# Nanobody design against a bacterial methyltransferase domain

The site on this bacterial methyltransferase type 11 domain-containing protein posed a problem of mixed chemistry. Aromatic and aliphatic side chains lay among charged groups and polar loops, so a binder had to cover nonpolar surface while leaving polar atoms with hydrogen-bond partners.

Target sequence: MKDSTSRFSDRVDNYVKYRPSYPEAVLDCLKTHCGLTSESLIADIGSGTGISSQLFLEHHNTVYGVEPNAEMRSAAERLLGTYQNFHSINGTAEETSLPTGKFDIVVAGQAFHWFDQSRARQEFQRILKPGGWGALIWNERRTDTTPFLRAYEALLLEYATDYQDVNHTRITDDDFAHFFAPDSFSKFTFQNEQIFDLPALTGRVLSSSYCPNQGDAGYDEMLHQLNVIFEDHQTAGRVRFEYDTNVYLGQFA

Starting nanobody (VHH): QVQLQESGGGLVQAGGSLRLSCAASERLRGFYGMGWFRQAPGREREFLAQINIFNGITYYAESVKDRTTISRDNAKNTVYLEMNNLNADDTGIYFCAAAIGPDGKLRGELVYWGQGTQVTVSS

Co-folded model of the target and the binder:
């Protein structure tokens, strides 16, 4: 049943390879609405493998990436090891180990649904400077805007049966409003995409947490059907994933 | 290397109860979700229960939800499975699993598995 002769670090690195980054429009949003400059001190909460931290590091910010999982931290350290202004921290959203009142912006990408919201809100408030901002970023893959995306979603529904049964896969604006309450927030939405050839699309599917493992029932048939879907929908050897990148911005009183 | 160690298996009388423990070699808050599966001889591994480590929200397989409880003790780095009213169909190897990715799913490549503990229900 347990099927892995590869190192766990290799699996984490493969996961990073096939996930989308955030669009530069996110930085423009933070510059416009939160006063982001290259001098801004950033806390990236639930930083994972470092994809969101990299966005700010390329903008020359000092970034403290807070991540509780050792393998995810190690991947971020490998990805970002050449940036002198990246600091890898073992902590949680609820207990970051970061100093009080030092950060201009606290960012969390794709991690919000795992937080203990009230404790995380208190911790964000603690580490932010007066007048500092919280930014929650949520990529949502589109599922029905093109024939390819509809076929891909149907594939997942067929082969990833627990995909529908798990409540925590759905996050709404009300969840973010609850997090910022009683303070207000602003929402901004930006387009994002990934372009895949067949090998990259296959890697993206196999990196999914809801994909069957090799040797499980349905694995071979799923990959066969993925190939059929790709051939039916590719243009010049490519298919497109479309995303909405939502940015929820607020200050805490 | 993360290690998950199951305990509390063994022989149980039909109609009885079990309490399994899964001790993690690291803090539970280093994982986003943890859960339990079982495997009867000659069958595929079956999902039983999952818990979100941070907010405590639980999920149960329909077949066992009425008699099963998953819980965690973050201070002891341990997740528990309690199951009541056991019958012969509950015989199998019970596995603990821990998800390290932020989506918290117990499927795919970013999951640690324990070695399993045998539970045998006698009639």
């Amino acid at each position: 049943m347990k099927d892995s002769t590869s190192r766990f670090s290799d699996r984490v690195d493969n996961y990073v390879k096939y996930r989308p980054s955030y669009p530069e429009a996110v930085l423009d949003c933070l510059k416009t609405h939160c006063g982001l400059t290259s001098e801004s001190l950033i806390a990236d909460i639930g930083s994972g493998t470092g994809i969101s931290s990299q966005l700010f590091l390329e903008h020359h910010n000092t970034v403290y990436g807070v991540e509780p999982n050792a393998e995810m931290r190690s991947a971020a350290e490998r990805l970002l090891g050449t940036y002198q202004n990246f600091h890898s921290i073992n902590g949680t959203a609820e207990e970051t180990s970061l100093p009080t009142g030092k950060f201009d912006i606290v960012v969390a990408g794709q991690a919000f649904h795992w937080f203990d919201q009230s404790r995380a809100r208190q911790e964000f408030q603690r580490i932010l400077k007066p007048g500092g901002w919280g930014a929650l970023i949520w990529n949502e893959r589109r599922t029905d805007t093109t024939p390819f995306l509809r076929a891909y979603e149907a594939l997942l529904l067929e082969y990833a049966t627990d995909y529908q049964d798990v409540n925590h896969t759905r996050i709404t604006d009300d969840d973010f409003a609850h997090f910022f309450a009683p303070d207000s927030f602003s929402k901004f939405t930006f387009q994002n995409e990934q372009i895949f050839d067949l090998p990259a699309l296959t890697g993206r599917v196999l990196s999914s947490s809801y994909c069957p493992n090799q040797g499980d029932a349905g694995y071979d048939e799923m990959l066969h059907q993925l190939n059929v879907i790709f051939e039916d929908h590719q243009t010049a050897g490519r298919v497109r994933f479309e995303y909405d990148t939502n940015v929820y911005l607020g200050q805490f009183a | 290397q993360v290690q998950l160690q199951e305990s509390g298996g063994g022989l149980v009388q039909a109609g009885g109860s079990l309490r399994l423990s899964c001790a993690a070699s690291e803090r539970l808050r280093g994982f986003y979700g943890m859960g339990w599966f079982r495997q009867a001889p000659g069958r595929e591994r079956e999902f039983l229960a999952q818990i979100n480590i941070f907010n405590g929200i639980t999920y149960y397989a329909e077949s066992v939800k009425d008699r099963t409880t998953i819980s965690r003790d973050n201070a002891k780095n341990t997740v528990y499975l309690e199951m009541n009213n056991l019958n012969a169909d509950d015989t199998g190897i019970y596995f603990c699993a821990a998800a390290i990715g932020p989506d918290g799913k117990l499927r795919g490549e970013l999951v640690y598995w324990g070695q399993g503990t045998q539970v045998t229900v006698s009639s």

All structures were modeled, and every binding effect is a prediction from them, not a measurement. Residues are numbered sequentially along each chain, without an antibody numbering scheme.

## 1. Tyrosine in place of Pro102

Tyrosine in place of Pro102, in the binder's CDR3, greatly reduced predicted binding relative to the starting design. The proline backbone had hydrogen-bonded to target His113 and Trp114, whereas the variant could not be placed reliably. A large aromatic ring may not have fitted, or the loop may have needed proline's rigidity.

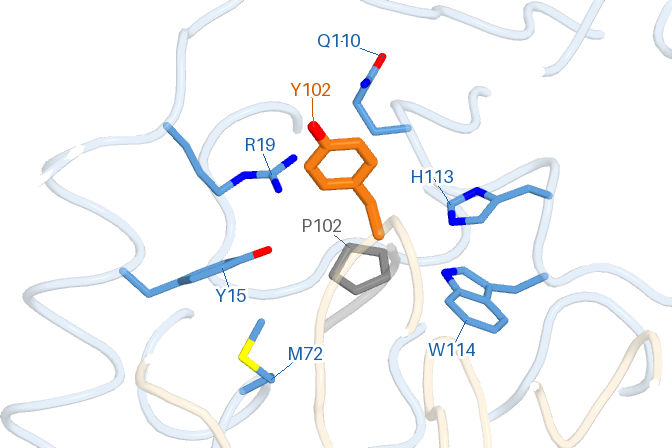
Tyrosine (orange) in place of binder Pro102 (gray), with target residues in blue, including Tyr15, His113 and Trp114. Only one of the repeated predictions is pictured each time, with dashes for its possible hydrogen bonds; the text counts only contacts that most of the models share.

## 2. Mutations at 32, 104 and 112

A variant with methionine in place of Tyr32, arginine in place of Gly104 and phenylalanine in place of Tyr112 ranked far worse than the start. In CDR1, Tyr32 had hydrogen-bonded to target Glu67 and rested against Trp114. In CDR3, Gly104 had grazed that tryptophan, while Tyr112 had met target Phe8 and hydrogen-bonded to Glu71. No dependable pose emerged, and the loss of two hydroxyls could not be separated from the added bulk and charge.

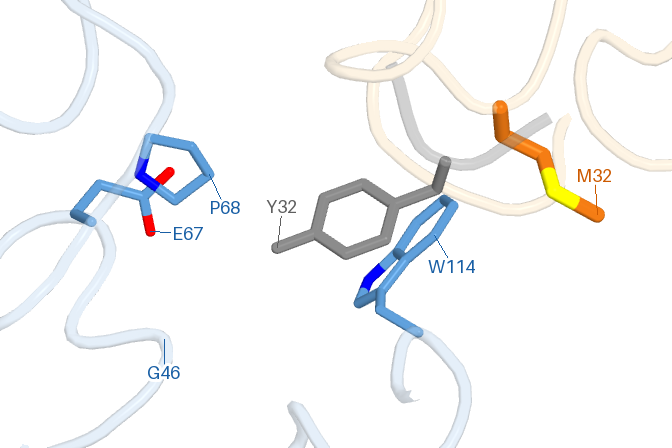
Methionine in place of binder Tyr32, near target Glu67, Pro68 and Trp114.

## 3. Isoleucine in place of Tyr32

Isoleucine in place of Tyr32 was predicted to weaken binding, so the start remained the running best. Isoleucine cannot reproduce the tyrosine's hydrogen bond to target Glu67, which may have mattered in this setting, but the new complex was too uncertain to interpret.

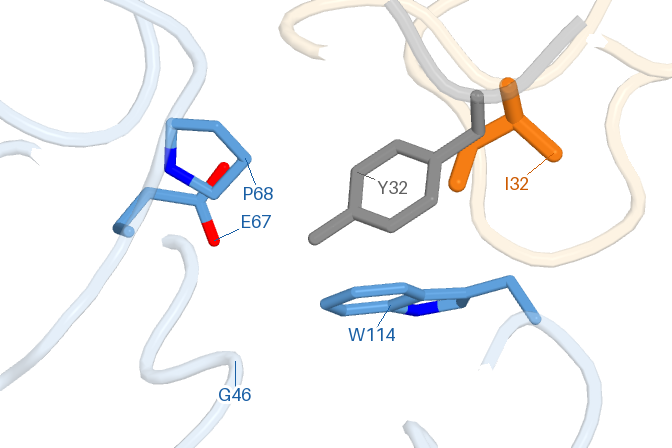
Isoleucine in place of binder Tyr32, near target Glu67, Pro68 and Trp114.

## 4. Mutations at 30 and 54

Valine in place of Gly30, together with glycine in place of Phe54, improved predicted binding, and both were carried forward. In CDR1, position 30 exchanged a backbone hydrogen bond to target Asn69 for nonpolar contact with target Pro68. In CDR2, position 54 lost the ring that had lain against target Thr92 and Trp114, keeping only glancing contacts. Binder Tyr32 also gained contact with target Ala111. Better CDR1 packing may have outweighed the missing ring, although neither mutation was tested alone.

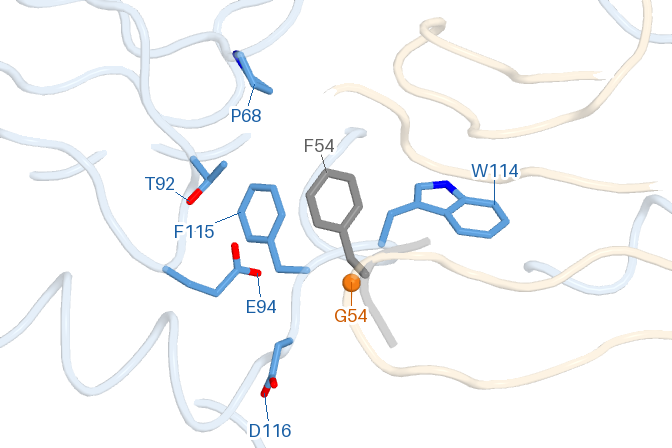
Glycine in place of binder Phe54, beside target Thr92, Trp114, Phe115 and Asp116.

## 5. Mutations at 102, 110 and 112

With glycine in place of Pro102, isoleucine in place of Leu110 and tryptophan in place of Tyr112, the design scored far below the running best. Among target residues, the proline had contacted Tyr15 and Gln110, the leucine Val12 and Tyr15, and the tyrosine Phe8, with hydrogen bonds to Asn69 and Glu71. The variant had no trustworthy placement. Loosening CDR3 while reshaping two of its packing side chains plausibly spoiled the fit.

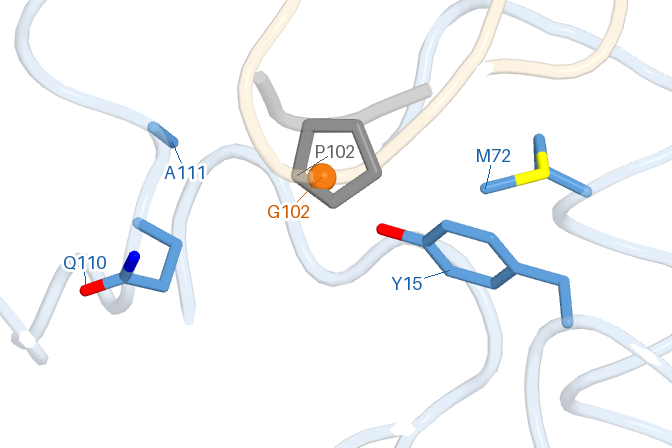
Glycine in place of binder Pro102, with target Tyr15, Met72, Gln110 and Ala111.

## 6. Leucine in place of Lys105

Leucine in place of Lys105 was predicted to strengthen binding greatly and entered the running best. The CDR3 lysine had leaned on target Ser209, whereas the leucine hydrogen-bonded to it through the backbone. Elsewhere, binder Asp103 gained a salt bridge to target Arg19, and binder Gln50 and Tyr59 reached target Trp114 and Asp165, respectively. Binder Glu44, Phe47 and Pro102 lost contacts with target Ala217, Val166 and Tyr15. The benefit may therefore have come from a resettling of the interface once the charged side chain was gone.

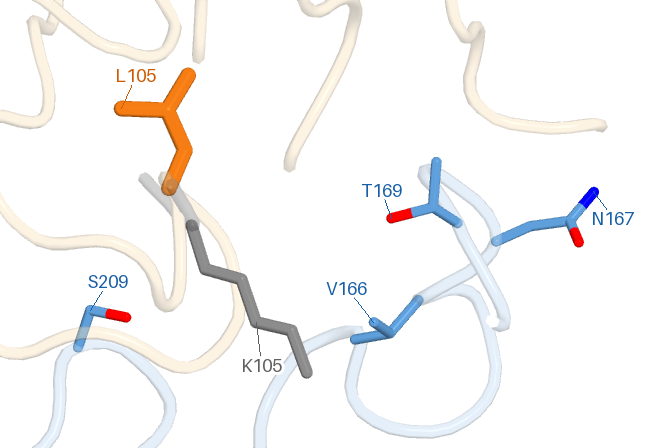
Leucine in place of binder Lys105, near target Val166, Thr169 and Ser209.

## 7. Glutamine in place of Arg29

Glutamine in place of Arg29, in CDR1, was computed to be strongly unfavorable. Arginine had both packed against and hydrogen-bonded to target Thr92, while the shorter glutamine only brushed target Thr92 and Pro68. Binder Tyr59 also lost its contact with target Asp165, suggesting that the disturbance spread beyond CDR1.

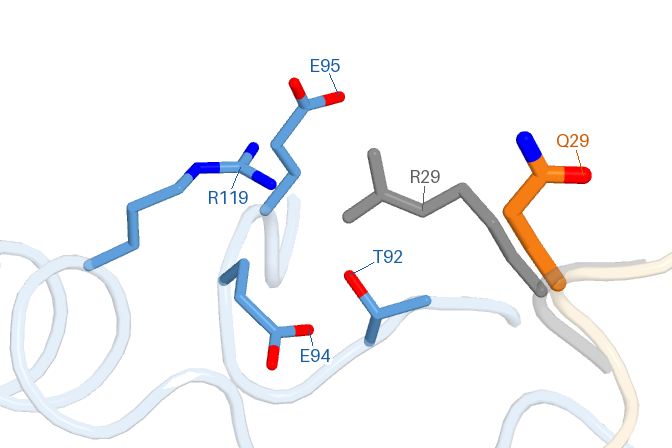
Glutamine in place of binder Arg29, with target Thr92, Glu94, Glu95 and Arg119.

## 8. Leucine in place of Gly101

Leucine in place of Gly101 ranked far worse than the running best. The CDR3 glycine had scarcely reached target Met72, and leucine packed against both it and target Tyr15. Binder Asn55, Pro102 and Leu110 gained contacts too. However, the binder lost the salt bridge from Asp103 to target Arg19, the hydrogen bond from Asn52 to target His113 and the contact from Tyr59 to target Asp165. Making room for leucine apparently cost more than the new packing returned.

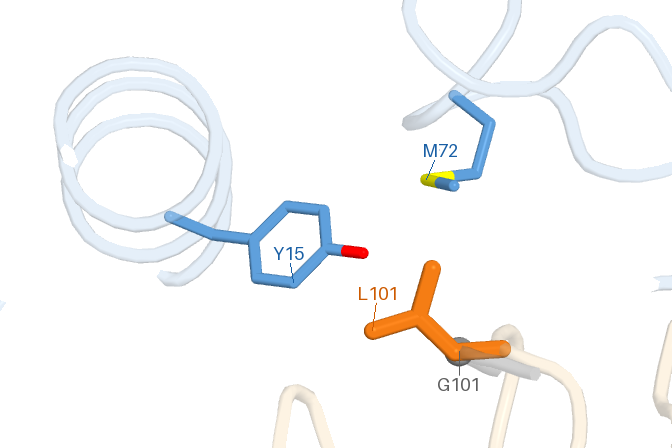
Leucine in place of binder Gly101, beside target Tyr15 and Met72.

## 9. Mutations at 32, 33 and 52

Isoleucine in place of Tyr32, alanine in place of Gly33 and glycine in place of Asn52 together scored above the running best, and all were kept. Binder Ile32 and Ala33 both lay against target Trp114, although position 32 no longer met target Ala111. Position 52, in CDR2, gave up its packing on that tryptophan and its hydrogen bond to the target His113 backbone. Binder Asn55 now bonded to the backbones of target His113 and Trp114, and the binder Val30 backbone to target Asn69.

Ile32 had been unfavorable alone in the starting design. Either its new surroundings suited it better or the accompanying mutations offset its cost.

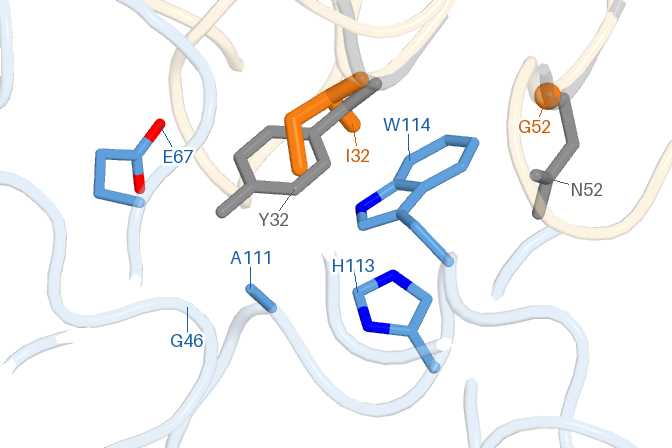
Isoleucine in place of binder Tyr32 and glycine in place of binder Asn52, around target Ala111, His113 and Trp114.

## 10. Arginine in place of Tyr59

Arginine in place of Tyr59 left predicted binding essentially unchanged and was not adopted. The CDR2 tyrosine had hydrogen-bonded to target Asp165 and packed against it and His168. Arginine touched target Thr169 instead, forming no salt bridge with the aspartate. The tyrosine's contacts thus appeared replaceable.

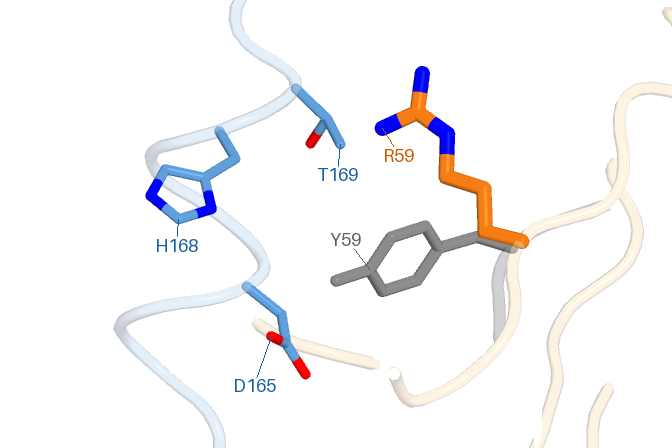
Arginine in place of binder Tyr59, with target Asp165, His168 and Thr169.

## 11. Mutations at 100 and 110

Combining leucine in place of Ile100 with glutamine in place of Leu110 reduced predicted binding. In CDR3, position 100 kept its contacts with target Phe8, Asn69 and Met72. Position 110 retained target Tyr15 and Met72 but lost Arg11 and Val12, and binder Leu106 and Glu109 also lost some packing. A polar amide on this largely nonpolar patch seemed the likelier cause, though it was not isolated.

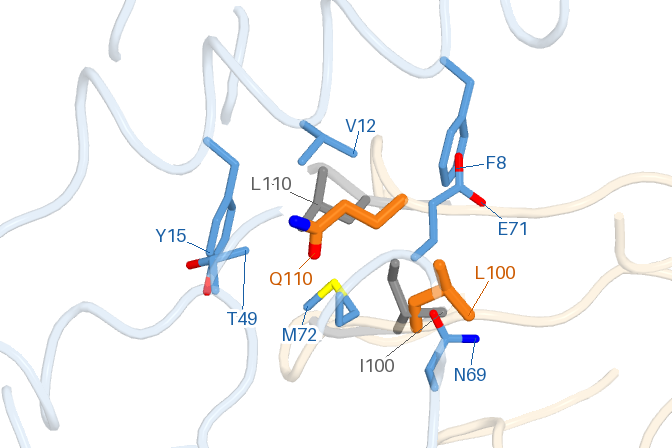
Glutamine in place of binder Leu110 and leucine in place of binder Ile100, near target Phe8, Val12, Tyr15 and Met72.

## 12. Leucine in place of Tyr59

Leucine in place of Tyr59 ranked about level with the running best, so tyrosine stayed. Like arginine, leucine traded target Asp165 and His168 for Thr169. Similar results from aromatic, charged and aliphatic side chains suggested a tolerant position.

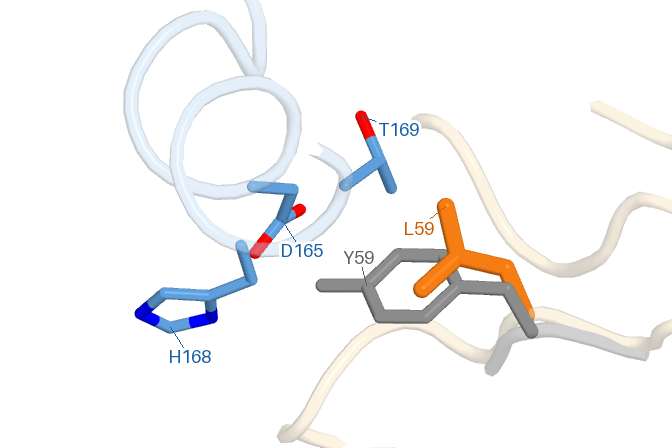
Leucine in place of binder Tyr59, with target Asp165, His168 and Thr169.

## 13. Histidine in place of Gly104

Histidine in place of Gly104 was computed to be unfavorable. Where glycine had only skimmed target Trp114, histidine packed against target Trp114, Val166 and Thr169 and hydrogen-bonded to the threonine. Binder Gln50, however, lost contact with the tryptophan. The contacts did not fully explain the result, and CDR3 may have depended on glycine's backbone freedom.

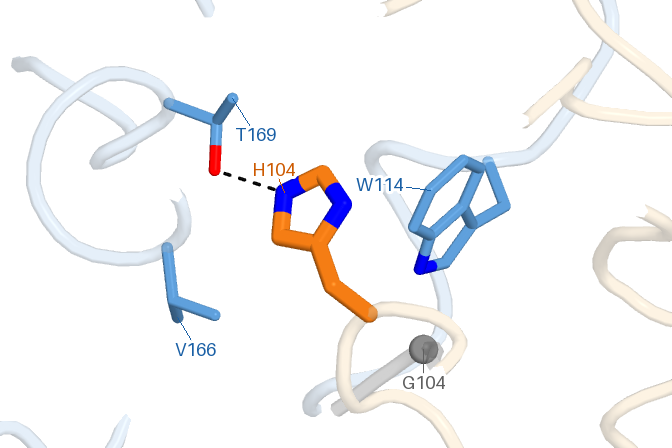
Histidine in place of binder Gly104, among target Trp114, Val166 and Thr169.

## 14. Mutations at 29, 54 and 108

Lysine in place of Arg29, aspartate in place of Gly54 and tyrosine in place of Gly108 were together predicted to weaken binding sharply. Binder Arg29 had engaged target Asn90 and Thr92, Gly54 had lain near target Glu94 and Asp116, and Gly108 had hydrogen-bonded backbone to backbone with target Ser209. The variant's binding mode was unresolved. Aspartate may have been repelled by the target's acids, or tyrosine may have crowded the close backbone pairing.

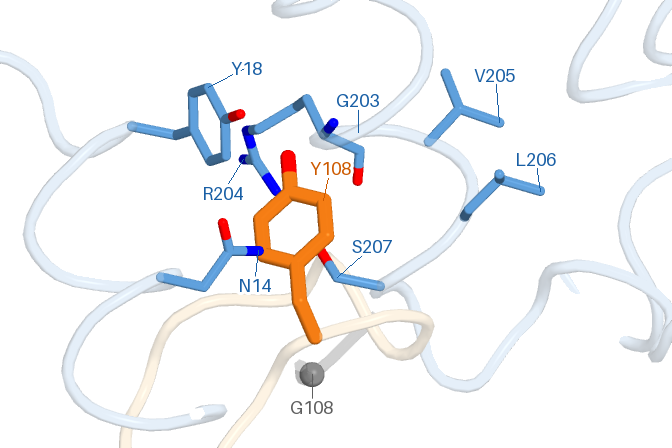
Tyrosine in place of binder Gly108, with the variant laid onto the earlier design's pose, near target Asn14, Tyr18, Arg204 and Ser207.

## 15. Lysine in place of Arg29

With only lysine in place of Arg29, predicted binding was about unchanged, and arginine was retained. Lysine lost the hydrogen bond to target Asn90 but still lay against Thr92. This pointed toward the other mutations, or the combination, as the source of the preceding variant's decline.

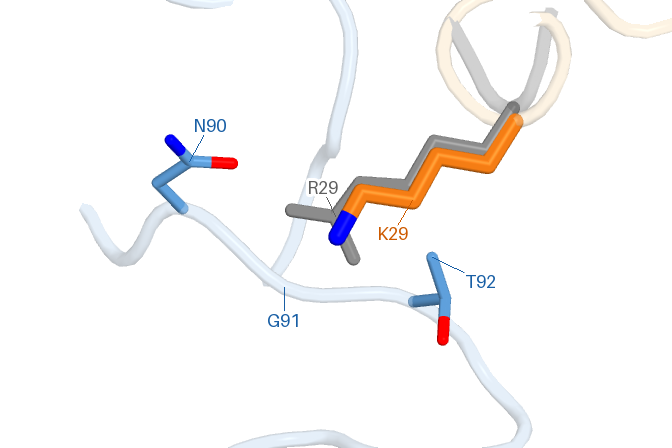
Lysine in place of binder Arg29, beside target Asn90, Gly91 and Thr92.

## 16. Isoleucine in place of Arg29

Isoleucine in place of Arg29 scored roughly even with the running best and was not carried forward. It preserved contact with target Thr92 without a charge or the bond to target Asn90. Packing on the threonine, which glutamine had largely lost, thus seemed to matter most, although glutamine was tested in an earlier design.

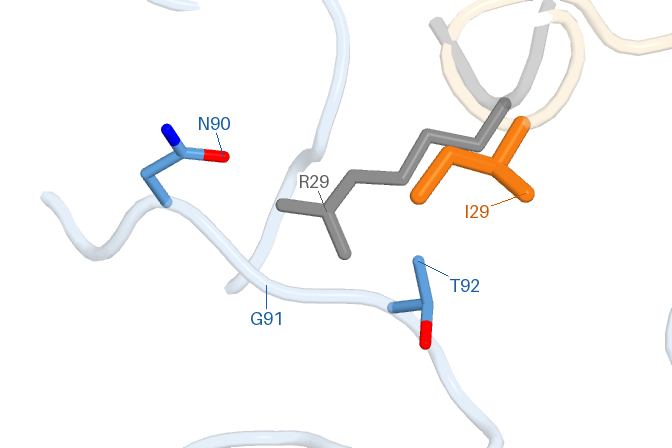
Isoleucine in place of binder Arg29, beside target Asn90, Gly91 and Thr92.

## The final design and what the target favored

The best design overall was variant 9, which ranked far better than the start and had a confidently modeled interface. It carried Val30, Ile32, Ala33, Gly52, Gly54 and Leu105.

Final sequence: QVQLQESGGGLVQAGGSLRLSCAASERLRVFIAMGWFRQAPGREREFLAQIGIGNGITYYAESVKDRTTISRDNAKNTVYLEMNNLNADDTGIYFCAAAIGPDGLLRGELVYWGQGTQVTVSS

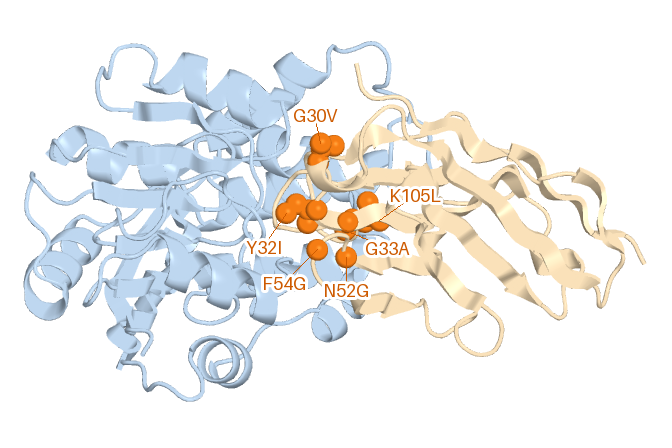
The final complex, with the target pale blue, the binder pale orange and side chains that differ from the start as orange spheres.

The predictions favored surrounding target Trp114 with compact nonpolar side chains at binder positions 32 and 33, supported by Gln50 and hydrogen bonds from Asn55, with glycines at 52 and 54 and Val30 against target Pro68. The mutations behind this arrangement were favorable in groups and are best kept together. In CDR3, the models favored hydrophobic Ile100 and Leu110 over target Phe8, Val12, Tyr15 and Met72, proline at 102, and leucine over lysine at 105, with the backbones of 105 and 108 bonded to target Ser209.

Binder position 59 tolerated varied chemistry, and position 29 accepted side chains that stayed against target Thr92. The predictions argued against enlarging binder Gly101 or Gly104, even for extra contacts, and against replacing Pro102. On the weaker evidence of combined mutations, they also disfavored an acid at 54, bulk at 108 and a polar side chain at 110.